# Reviewing a minibinder against a Phenylobacterium GFA family protein

A phenylalanine on one strand offers its aromatic ring to the binder at this site on a GFA family protein from Phenylobacterium. Every structure and binding outcome here comes from computation, not measurement.

Target sequence: MLYRGGCKCGAVAFEVEGEIGEVIDCNCSVCKPKGYLHWFVPEAQVRMIRRPAELGEFTFNKHALRHRFCTTCGVSPFVEGPGTVAVNARCLEGVDPGALTVKPFDGASL

Starting binder, 65 residues: RYDRLIEEIFEKGNPVLIDLAERLRNERDPDRQEEILIEMLKEMVKDPKFQPPPEGIHMVMMFLQ

Predicted complex (target, then binder):
């Protein structure tokens, strides 16, 4: 199934091909305040429709993951990892978070 | 550090992931551990026959942060 997603203001827009199975709700210090519902997909399944030249980037520790955010409206639509994207399912058009199968993950304990 | 991840991989039976998990368990160098974790992540997302469990993928990503 093809999903469209992006930020609030439209500066970031993308498509994701696949099936949303279970999404991860992690309680760690970065995931919790950003409100992620992680849908993990191979990066080849994500197609950027609109990517601003100054797309936000937050990294720490090993700098292997890039938490992307819109610098205009602040929305965090996905995390870029090696060969993998964690799509924030809250940013997908036509997807009700209450209808998703959400798996809590205790990342704060790691 | 990686005991939960390794246990889950052994349960799923993917032989490439099992080999990587054994290499990870025996590796002491943090830079080499990161390389193995990256290989694990790429294998987890590319193998459609296992329908990779999102907890395992997220755990590897947490270790890569």
């Amino acid at each position: 199934m093809l999903y469209r997603g992006g930020c609030k203001c439209g500066a970031v827009a993308f498509e994701v091909e696949g099936e949303i199975g279970e999404v991860i709700d992690c309680n760690c210090s970065v995931c919790k305040p950003k409100g992620y519902l992680h849908w993990f997909v191979p990066e080849a399944q994500v197609r950027m429709i609109r990517r601003p030249a100054e797309l936000g980037e937050f990294t720490f520790n090993k700098h292997a993951l890039r938490h992307r955010f819109c610098t205009t409206c602040g929305v965090s639509p996905f995390v870029e990892g090696p060969g993998t994207v964690a799509v924030n399912a809250r940013c997908l058009e036509g997807v009700d978070p209450g209808a998703l199968t959400v798996k809590p993950f205790d990342g704060a304990s790691l | 550090r990686y005991d939960r991840l390794i246990e889950e991989i052994f349960e799923k039976g993917n032989p490439v992931l099992i080999d990587l998990a054994e290499r990870l368990r025996n590796e002491r160098d943090p830079d080499r551990q990161e390389e193995i974790l990256i290989e694990m992540l790429k294998e987890m997302v590319k193998d459609p026959k296992f329908q990779p469990p999102p907890e395992g993928i997220h755990m590897v990503m947490m270790f890569l942060q």

That ring, target Phe40, meets the binder's fourth helix and the loop leading into it. Binder helix 3 rests against target Pro42, Pro82 and Thr84, while the binder's last residue reaches the target loop running from Phe60 to Leu65. Each step makes one mutation in the baseline, the best binder so far, and is judged against it.

## Step 1

The binder takes valine in place of Gln65. This terminal glutamine lies against target Phe60 and Leu65, hydrogen-bonds to His67, and makes a backbone-to-backbone hydrogen bond with Lys62. The variant is expected to be a much weaker binder. Valine touches target Phe60 and Asn61 but gives up Leu65 and the hydrogen bonds, which probably anchor the chain's end.

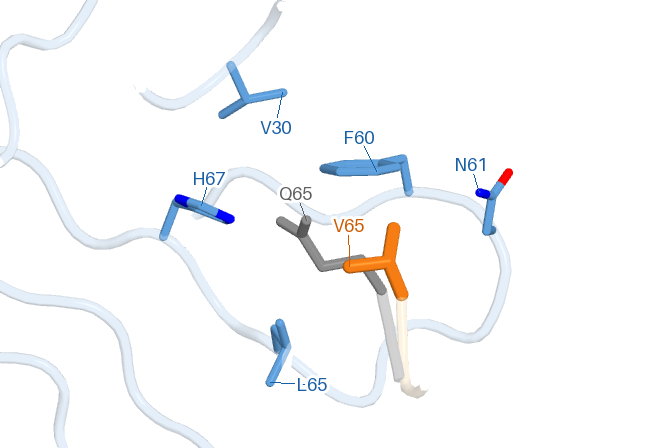
Valine (orange) in place of binder Gln65 (gray), with target Phe60, Asn61, Leu65 and His67 in blue. In every panel, a dashed line is a polar contact in that particular model; the description keeps to bonds found in a majority of the models.

## Step 2

Helix 4 receives glycine in place of Met59, which rests on target Phe105. The modelled interface deteriorates sharply. Glycine hardly reaches the ring, and binder Glu55 loses contact with target Ile24. Lost nonpolar contact and a floppier helix may both contribute.

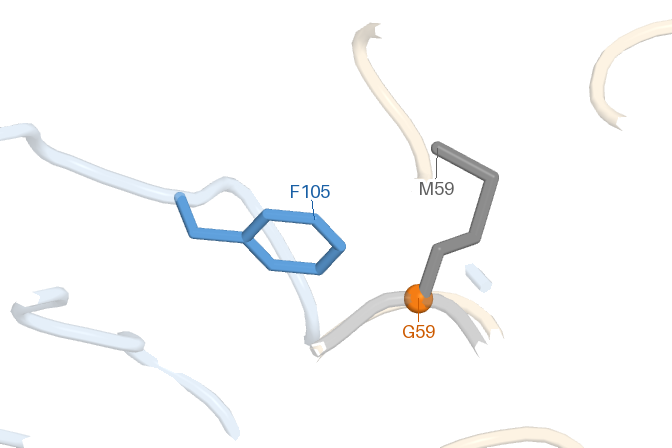
Glycine in place of binder Met59, beside target Phe105.

## Step 3

Next comes phenylalanine in place of Leu64, a helix 4 residue that leans on target Pro82. This is expected to reduce affinity. The ring keeps target Pro82 and adds target Ala64 and Leu65. Binder Met61 gains target Thr84, while binder Lys42 leaves Pro82. The extra bulk may shift neighbouring side chains enough to outweigh the added contact.

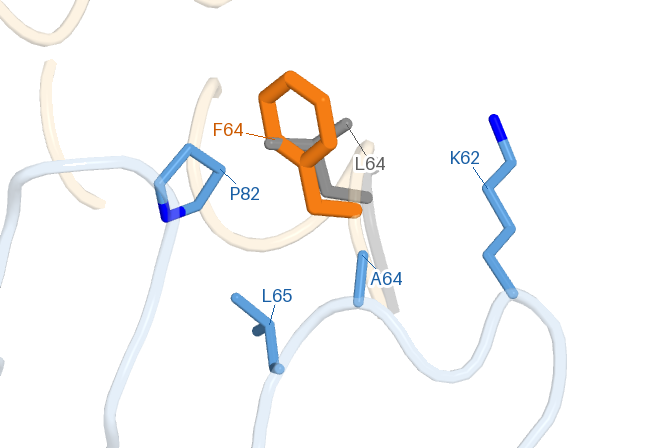
Phenylalanine in place of binder Leu64, with target Ala64, Leu65 and Pro82.

## Step 4

This mutation puts tyrosine in place of Gln65, the binder's link to target Phe60, Lys62, Leu65 and His67. By the model, the variant is far less likely to bind. Tyrosine contacts target Val30, Phe60, Leu65 and His67, and binder Glu55 settles against target Lys103, but glutamine's hydrogen bonds are gone. As with valine, packing seems a poor substitute for them.

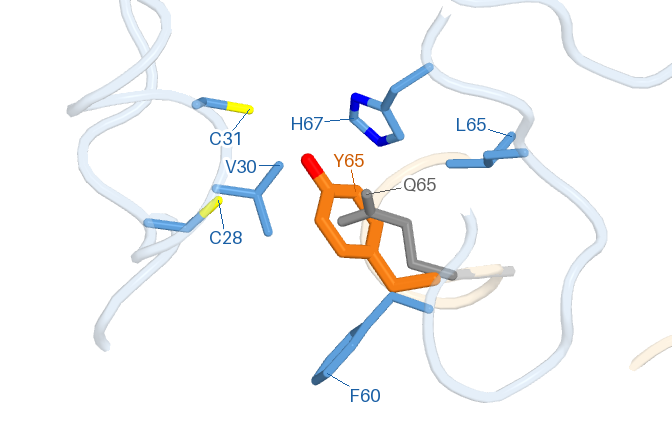
Tyrosine in place of binder Gln65, with target Val30, Phe60, Leu65 and His67.

## Step 5

Valine in place of Leu64 shortens a binder side chain lying against target Pro82. A weaker binder is expected. Valine only grazes target Lys62, Ala64 and Leu65. Binder Glu34 gains a salt bridge to target Lys62, and binder Gln65 a backbone hydrogen bond to target His63, yet these apparently fail to make up for losing Pro82.

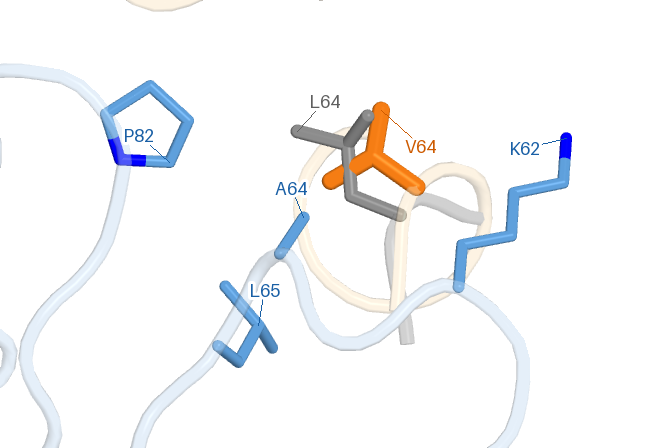
Valine in place of binder Leu64, with target Lys62, Ala64, Leu65 and Pro82.

## Step 6

Helix 3 takes glycine in place of Leu41, which sits against target Thr84. The modelled interface deteriorates. Little contact with Thr84 survives, and binder Met61 comes away from target Phe40. Leucine may therefore support helix 4 as well as touching the target itself.

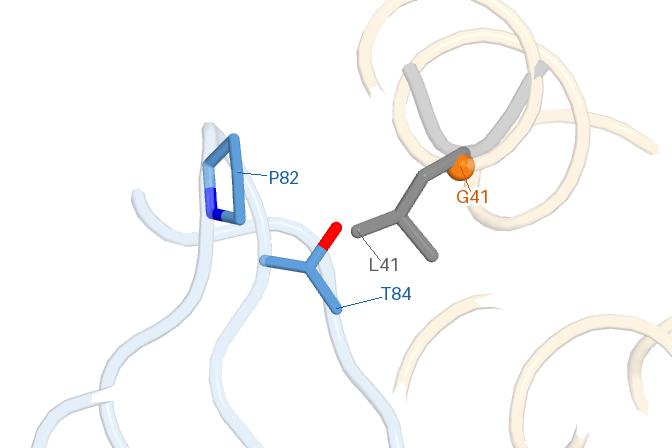
Glycine in place of binder Leu41, with target Pro82 and Thr84.

## Step 7

The loop before helix 4 gets alanine in place of Pro52, a residue with no lasting target contact. The mutation is expected to enhance affinity, and it joins the baseline. Alanine makes no consistent contact either, so the contacts do not explain the gain. Releasing proline's backbone constraint might let the loop settle more comfortably.

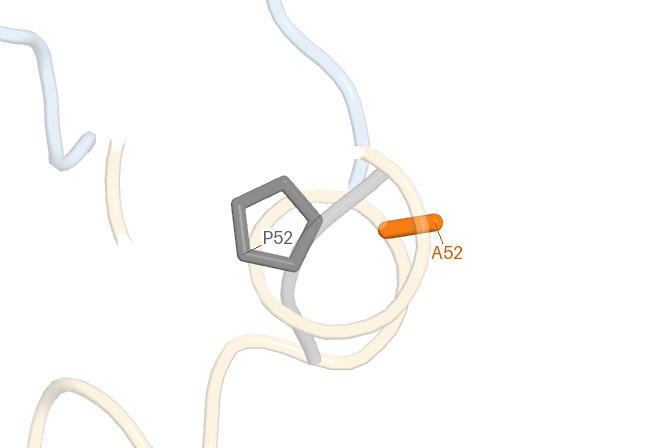
Alanine in place of binder Pro52, with the old binder overlaid on the new pose and no target residue near enough to draw.

## Step 8

Here the binder carries methionine in place of His58, whose ring nestles among target Ile24, Cys26, Phe40 and Phe105. Binding becomes far less likely, by the model. No reliable placement emerges for the variant, so its contacts cannot be read. A flexible chain may be unable to stand in for a flat, partly polar ring.

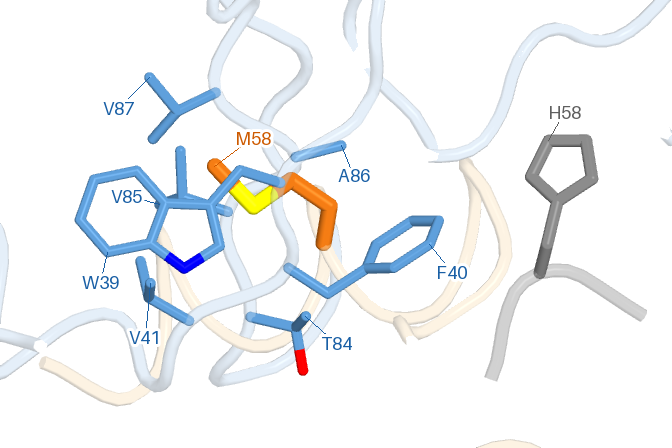
Methionine in place of binder His58, overlaid on the earlier pose, with target Phe40, Thr84 and Ala86.

## Step 9

Tyrosine in place of Phe63 adds a hydroxyl to a helix 4 residue that just brushes target Lys62. Predicted affinity is about the same, and the baseline keeps phenylalanine. Tyrosine's backbone hydrogen-bonds to target Lys62, seemingly to little effect at this edge of the interface.

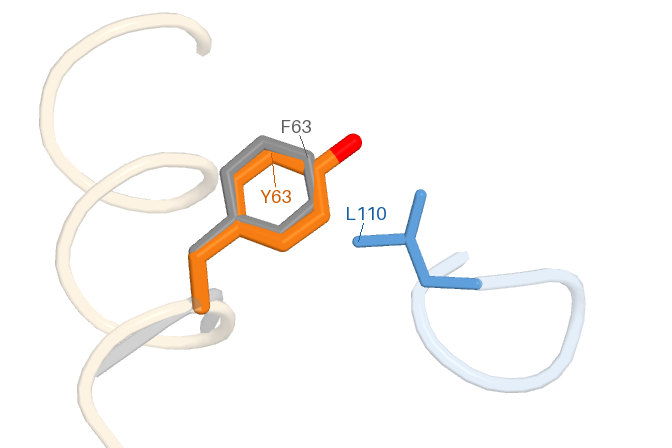
Tyrosine in place of binder Phe63, near target Leu110.

## Step 10

Helix 4 now has leucine in place of His58, the residue lying among target Ile24, Cys26, Phe40 and Phe105. The result is expected to be a far weaker binder, and the model cannot dock it with any certainty. Taken with methionine, this suggests that hydrophobicity alone is not enough here, and that histidine's shape or polarity matters.

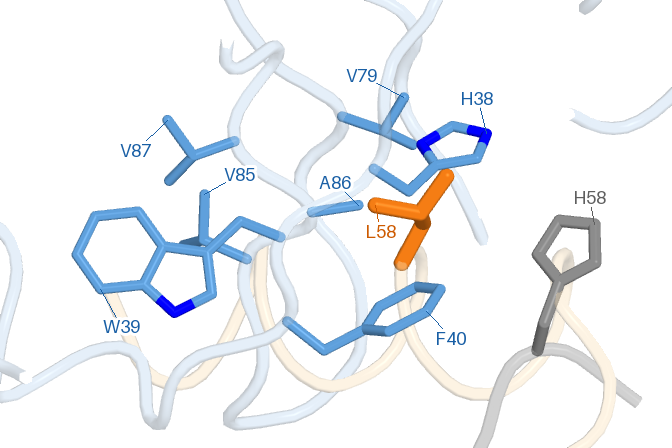
Leucine in place of binder His58, overlaid on the earlier pose, with target His38, Phe40, Val79 and Ala86.

## Step 11

Arginine in place of Lys42 keeps the positive charge where helix 3 meets target Pro82. The modelled interface holds roughly level, and lysine stays. Arginine only skims target Pro82 and Gly83, so close packing from this position is probably not essential.

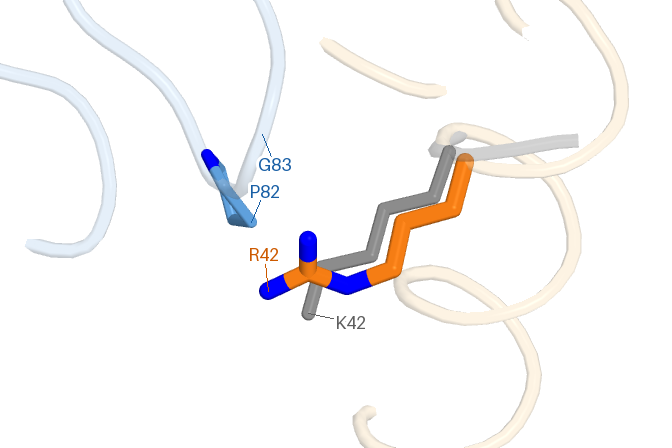
Arginine in place of binder Lys42, with target Pro82 and Gly83.

## Step 12

The binder loop takes valine in place of Ala52, which has no regular contact with the target. This is expected to reduce affinity greatly. The variant finds no trustworthy bound arrangement, leaving no contacts to explain the loss. Valine branches close to the backbone and, like proline, may restrict the loop in ways alanine does not.

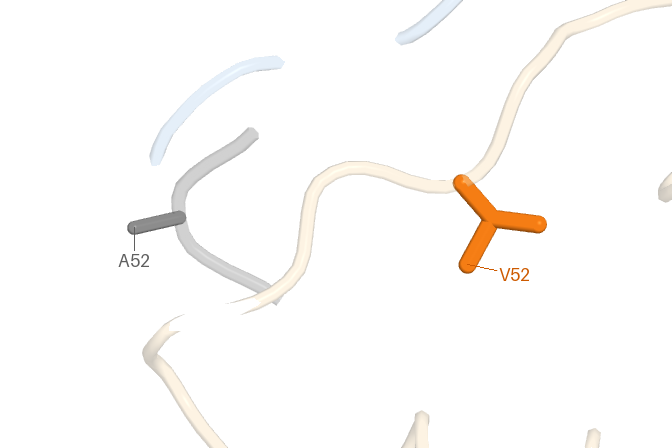
Valine in place of binder Ala52, overlaid on the earlier pose, with no target residue near enough to draw.

## Step 13

The next mutation is lysine in place of Ile57, a helix 4 residue resting on target Phe40. The modelled interface deteriorates badly. Lysine still touches Phe40, and binder Val45 gains target Val41, but binder Pro54 loses Phe40 and binder Met62 loses target Cys26. A charge beside the aromatic ring probably unsettles packing along the helix.

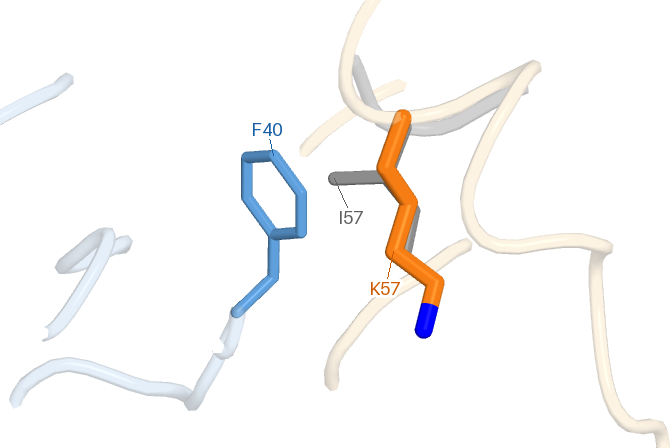
Lysine in place of binder Ile57, beside target Phe40.

## Step 14

Helix 4 receives tyrosine in place of Met61, which contacts target Phe40, Leu65 and Ala86. The variant is about as likely to bind, by the model, and methionine remains. Tyrosine keeps those contacts, adds target Val79, and hydrogen-bonds to target Thr84 and the backbones of Gly81 and Ala86.

Elsewhere, binder Val45 gains target Phe40 and Val41, and binder Ala52 reaches target Glu22. Binder Glu55 escapes the like charge of Glu22 but loses target Ile24 and its salt bridge to Lys103. The new hydrogen bonds may only repay the cost of burying a hydroxyl.

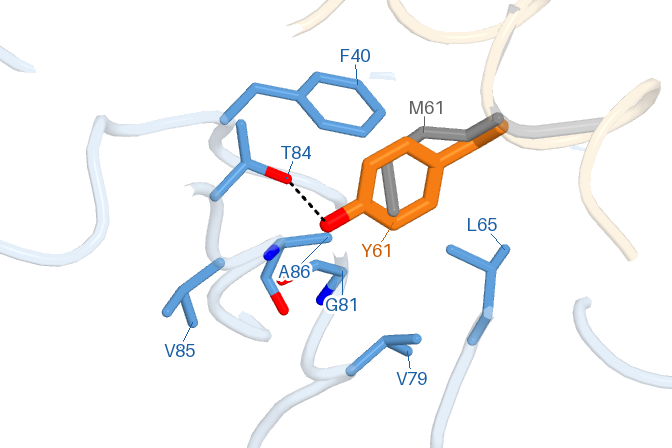
Tyrosine in place of binder Met61, with target Phe40, Leu65, Val79, Gly81, Thr84 and Ala86.

## Step 15

Arginine in place of Met61 changes the same binder position, facing target Phe40, Leu65 and Ala86. A much weaker binder is expected, with no dependable placement on the target. This largely nonpolar pocket accepts methionine or tyrosine, but probably cannot compensate for stripping water from a charged group.

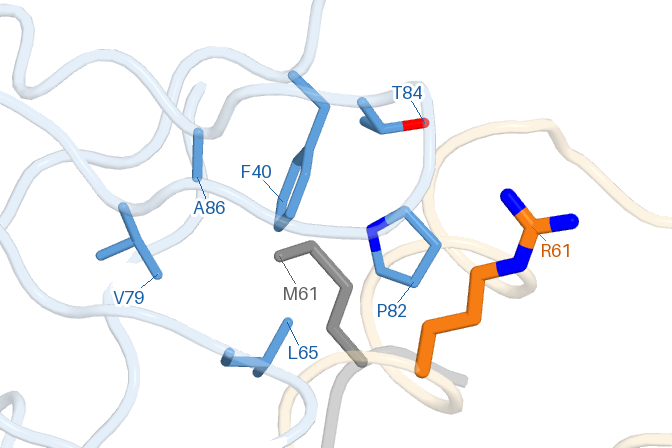
Arginine in place of binder Met61, with target Phe40, Leu65, Val79 and Ala86.

## Step 16

Helix 3 gets serine in place of Lys46, which makes only glancing contact with target Pro42. Expected affinity is essentially unchanged, and the mutation is not carried forward. Serine's contact with Pro42 is just as faint, suggesting that neither length nor charge matters much here.

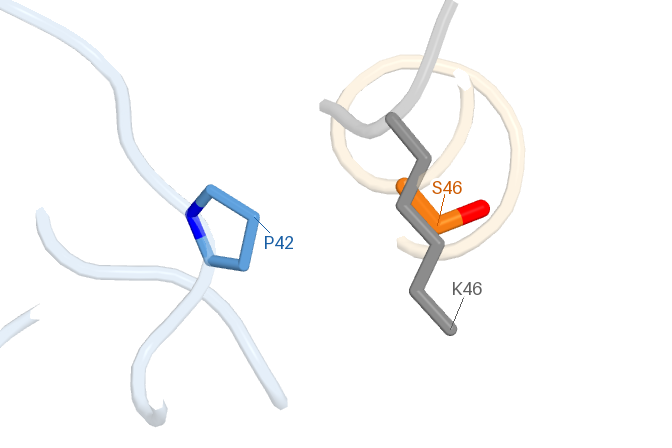
Serine in place of binder Lys46, near target Pro42.

## Step 17

With alanine in place of Leu64, the binder side chain against target Pro82 becomes a methyl group. The modelled interface deteriorates severely. Alanine scarcely reaches target Lys62 and Ala64. Binder Leu41 picks up Pro82, but binder Met61 loses target Ala86 and binder Gln65 loses its hydrogen bond to target His67. Given phenylalanine and valine too, leucine's size and shape seem to suit this end of the helix.

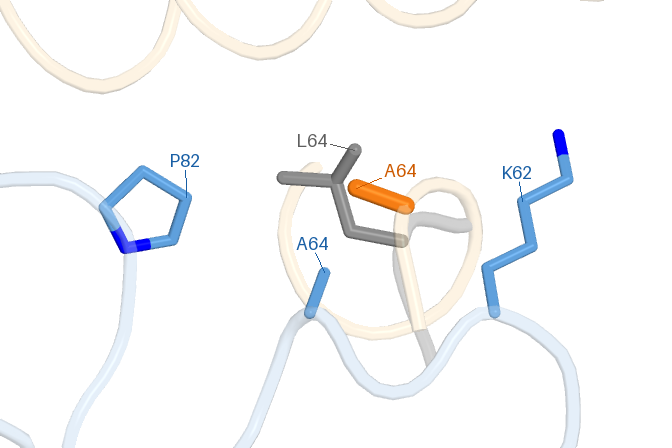
Alanine in place of binder Leu64, with target Lys62, Ala64 and Pro82.

## Step 18

Helix 1 takes alanine in place of Glu11, which has no sustained target contact. The variant is expected to be a stronger binder and becomes the baseline. Alanine also stays off the target, but binder Val45 gains target Phe40 and Val41. Binder Glu55 moves away from the like charge of target Glu22, losing Ile24 and the Lys103 salt bridge. Similar shifts bring no gain in step 14, so contacts alone do not explain this one. Alanine's preference for helices or the removal of a negative charge might help indirectly.

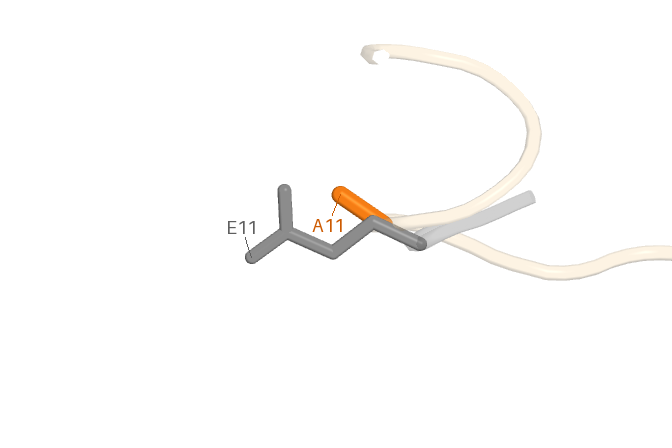
Alanine in place of binder Glu11, with no target residue near enough to draw.

## The resulting design

The best design carries alanine in place of Pro52 and alanine in place of Glu11, and is expected to be a much stronger binder than the start. In its confidently predicted interface, binder Gln51 hydrogen-bonds to the backbone of target Phe40, and binder Pro53 lies against target Lys103.

Final binder: RYDRLIEEIFAKGNPVLIDLAERLRNERDPDRQEEILIEMLKEMVKDPKFQAPPEGIHMVMMFLQ

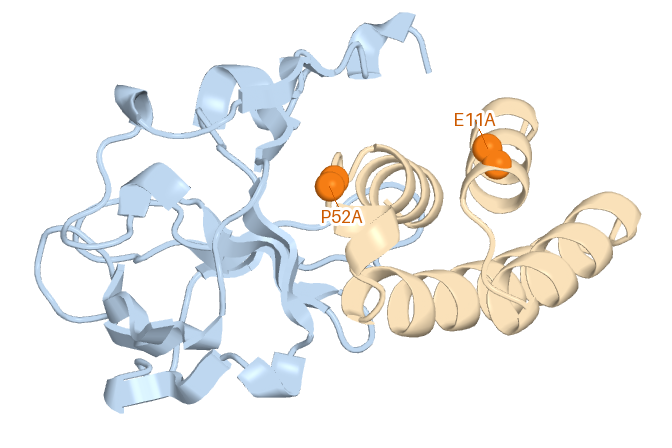
The whole final complex, with the target pale blue, the binder pale orange, and the side chains of binder Ala11 and Ala52 as orange spheres.

## What this target wants from a binder

The predictions favor a largely nonpolar helix face across target Phe40 and Phe105. On the binder, that means histidine at 58 touching both rings, isoleucine at 57, methionine at 59, and a large uncharged residue, methionine or tyrosine, at 61. Binder Pro54, Met62 and Val45 extend this surface, though none is tested by mutation.

Toward target Pro82 and Thr84, the model prefers leucine at binder positions 64 and 41. At the terminus it favors glutamine, with hydrogen bonds to target Lys62 and His67. Away from direct contact, alanine is favored at binder positions 11 and 52, while 42, 46 and 63 each tolerate the one alternative tried.

The predictions argue against positive charge at binder positions 57 and 61, glycine at 41 and 59, valine at 52, resizing Leu64, and trading His58 or Gln65 for more hydrophobic side chains. Added contacts alone are a poor guide to predicted affinity on this target.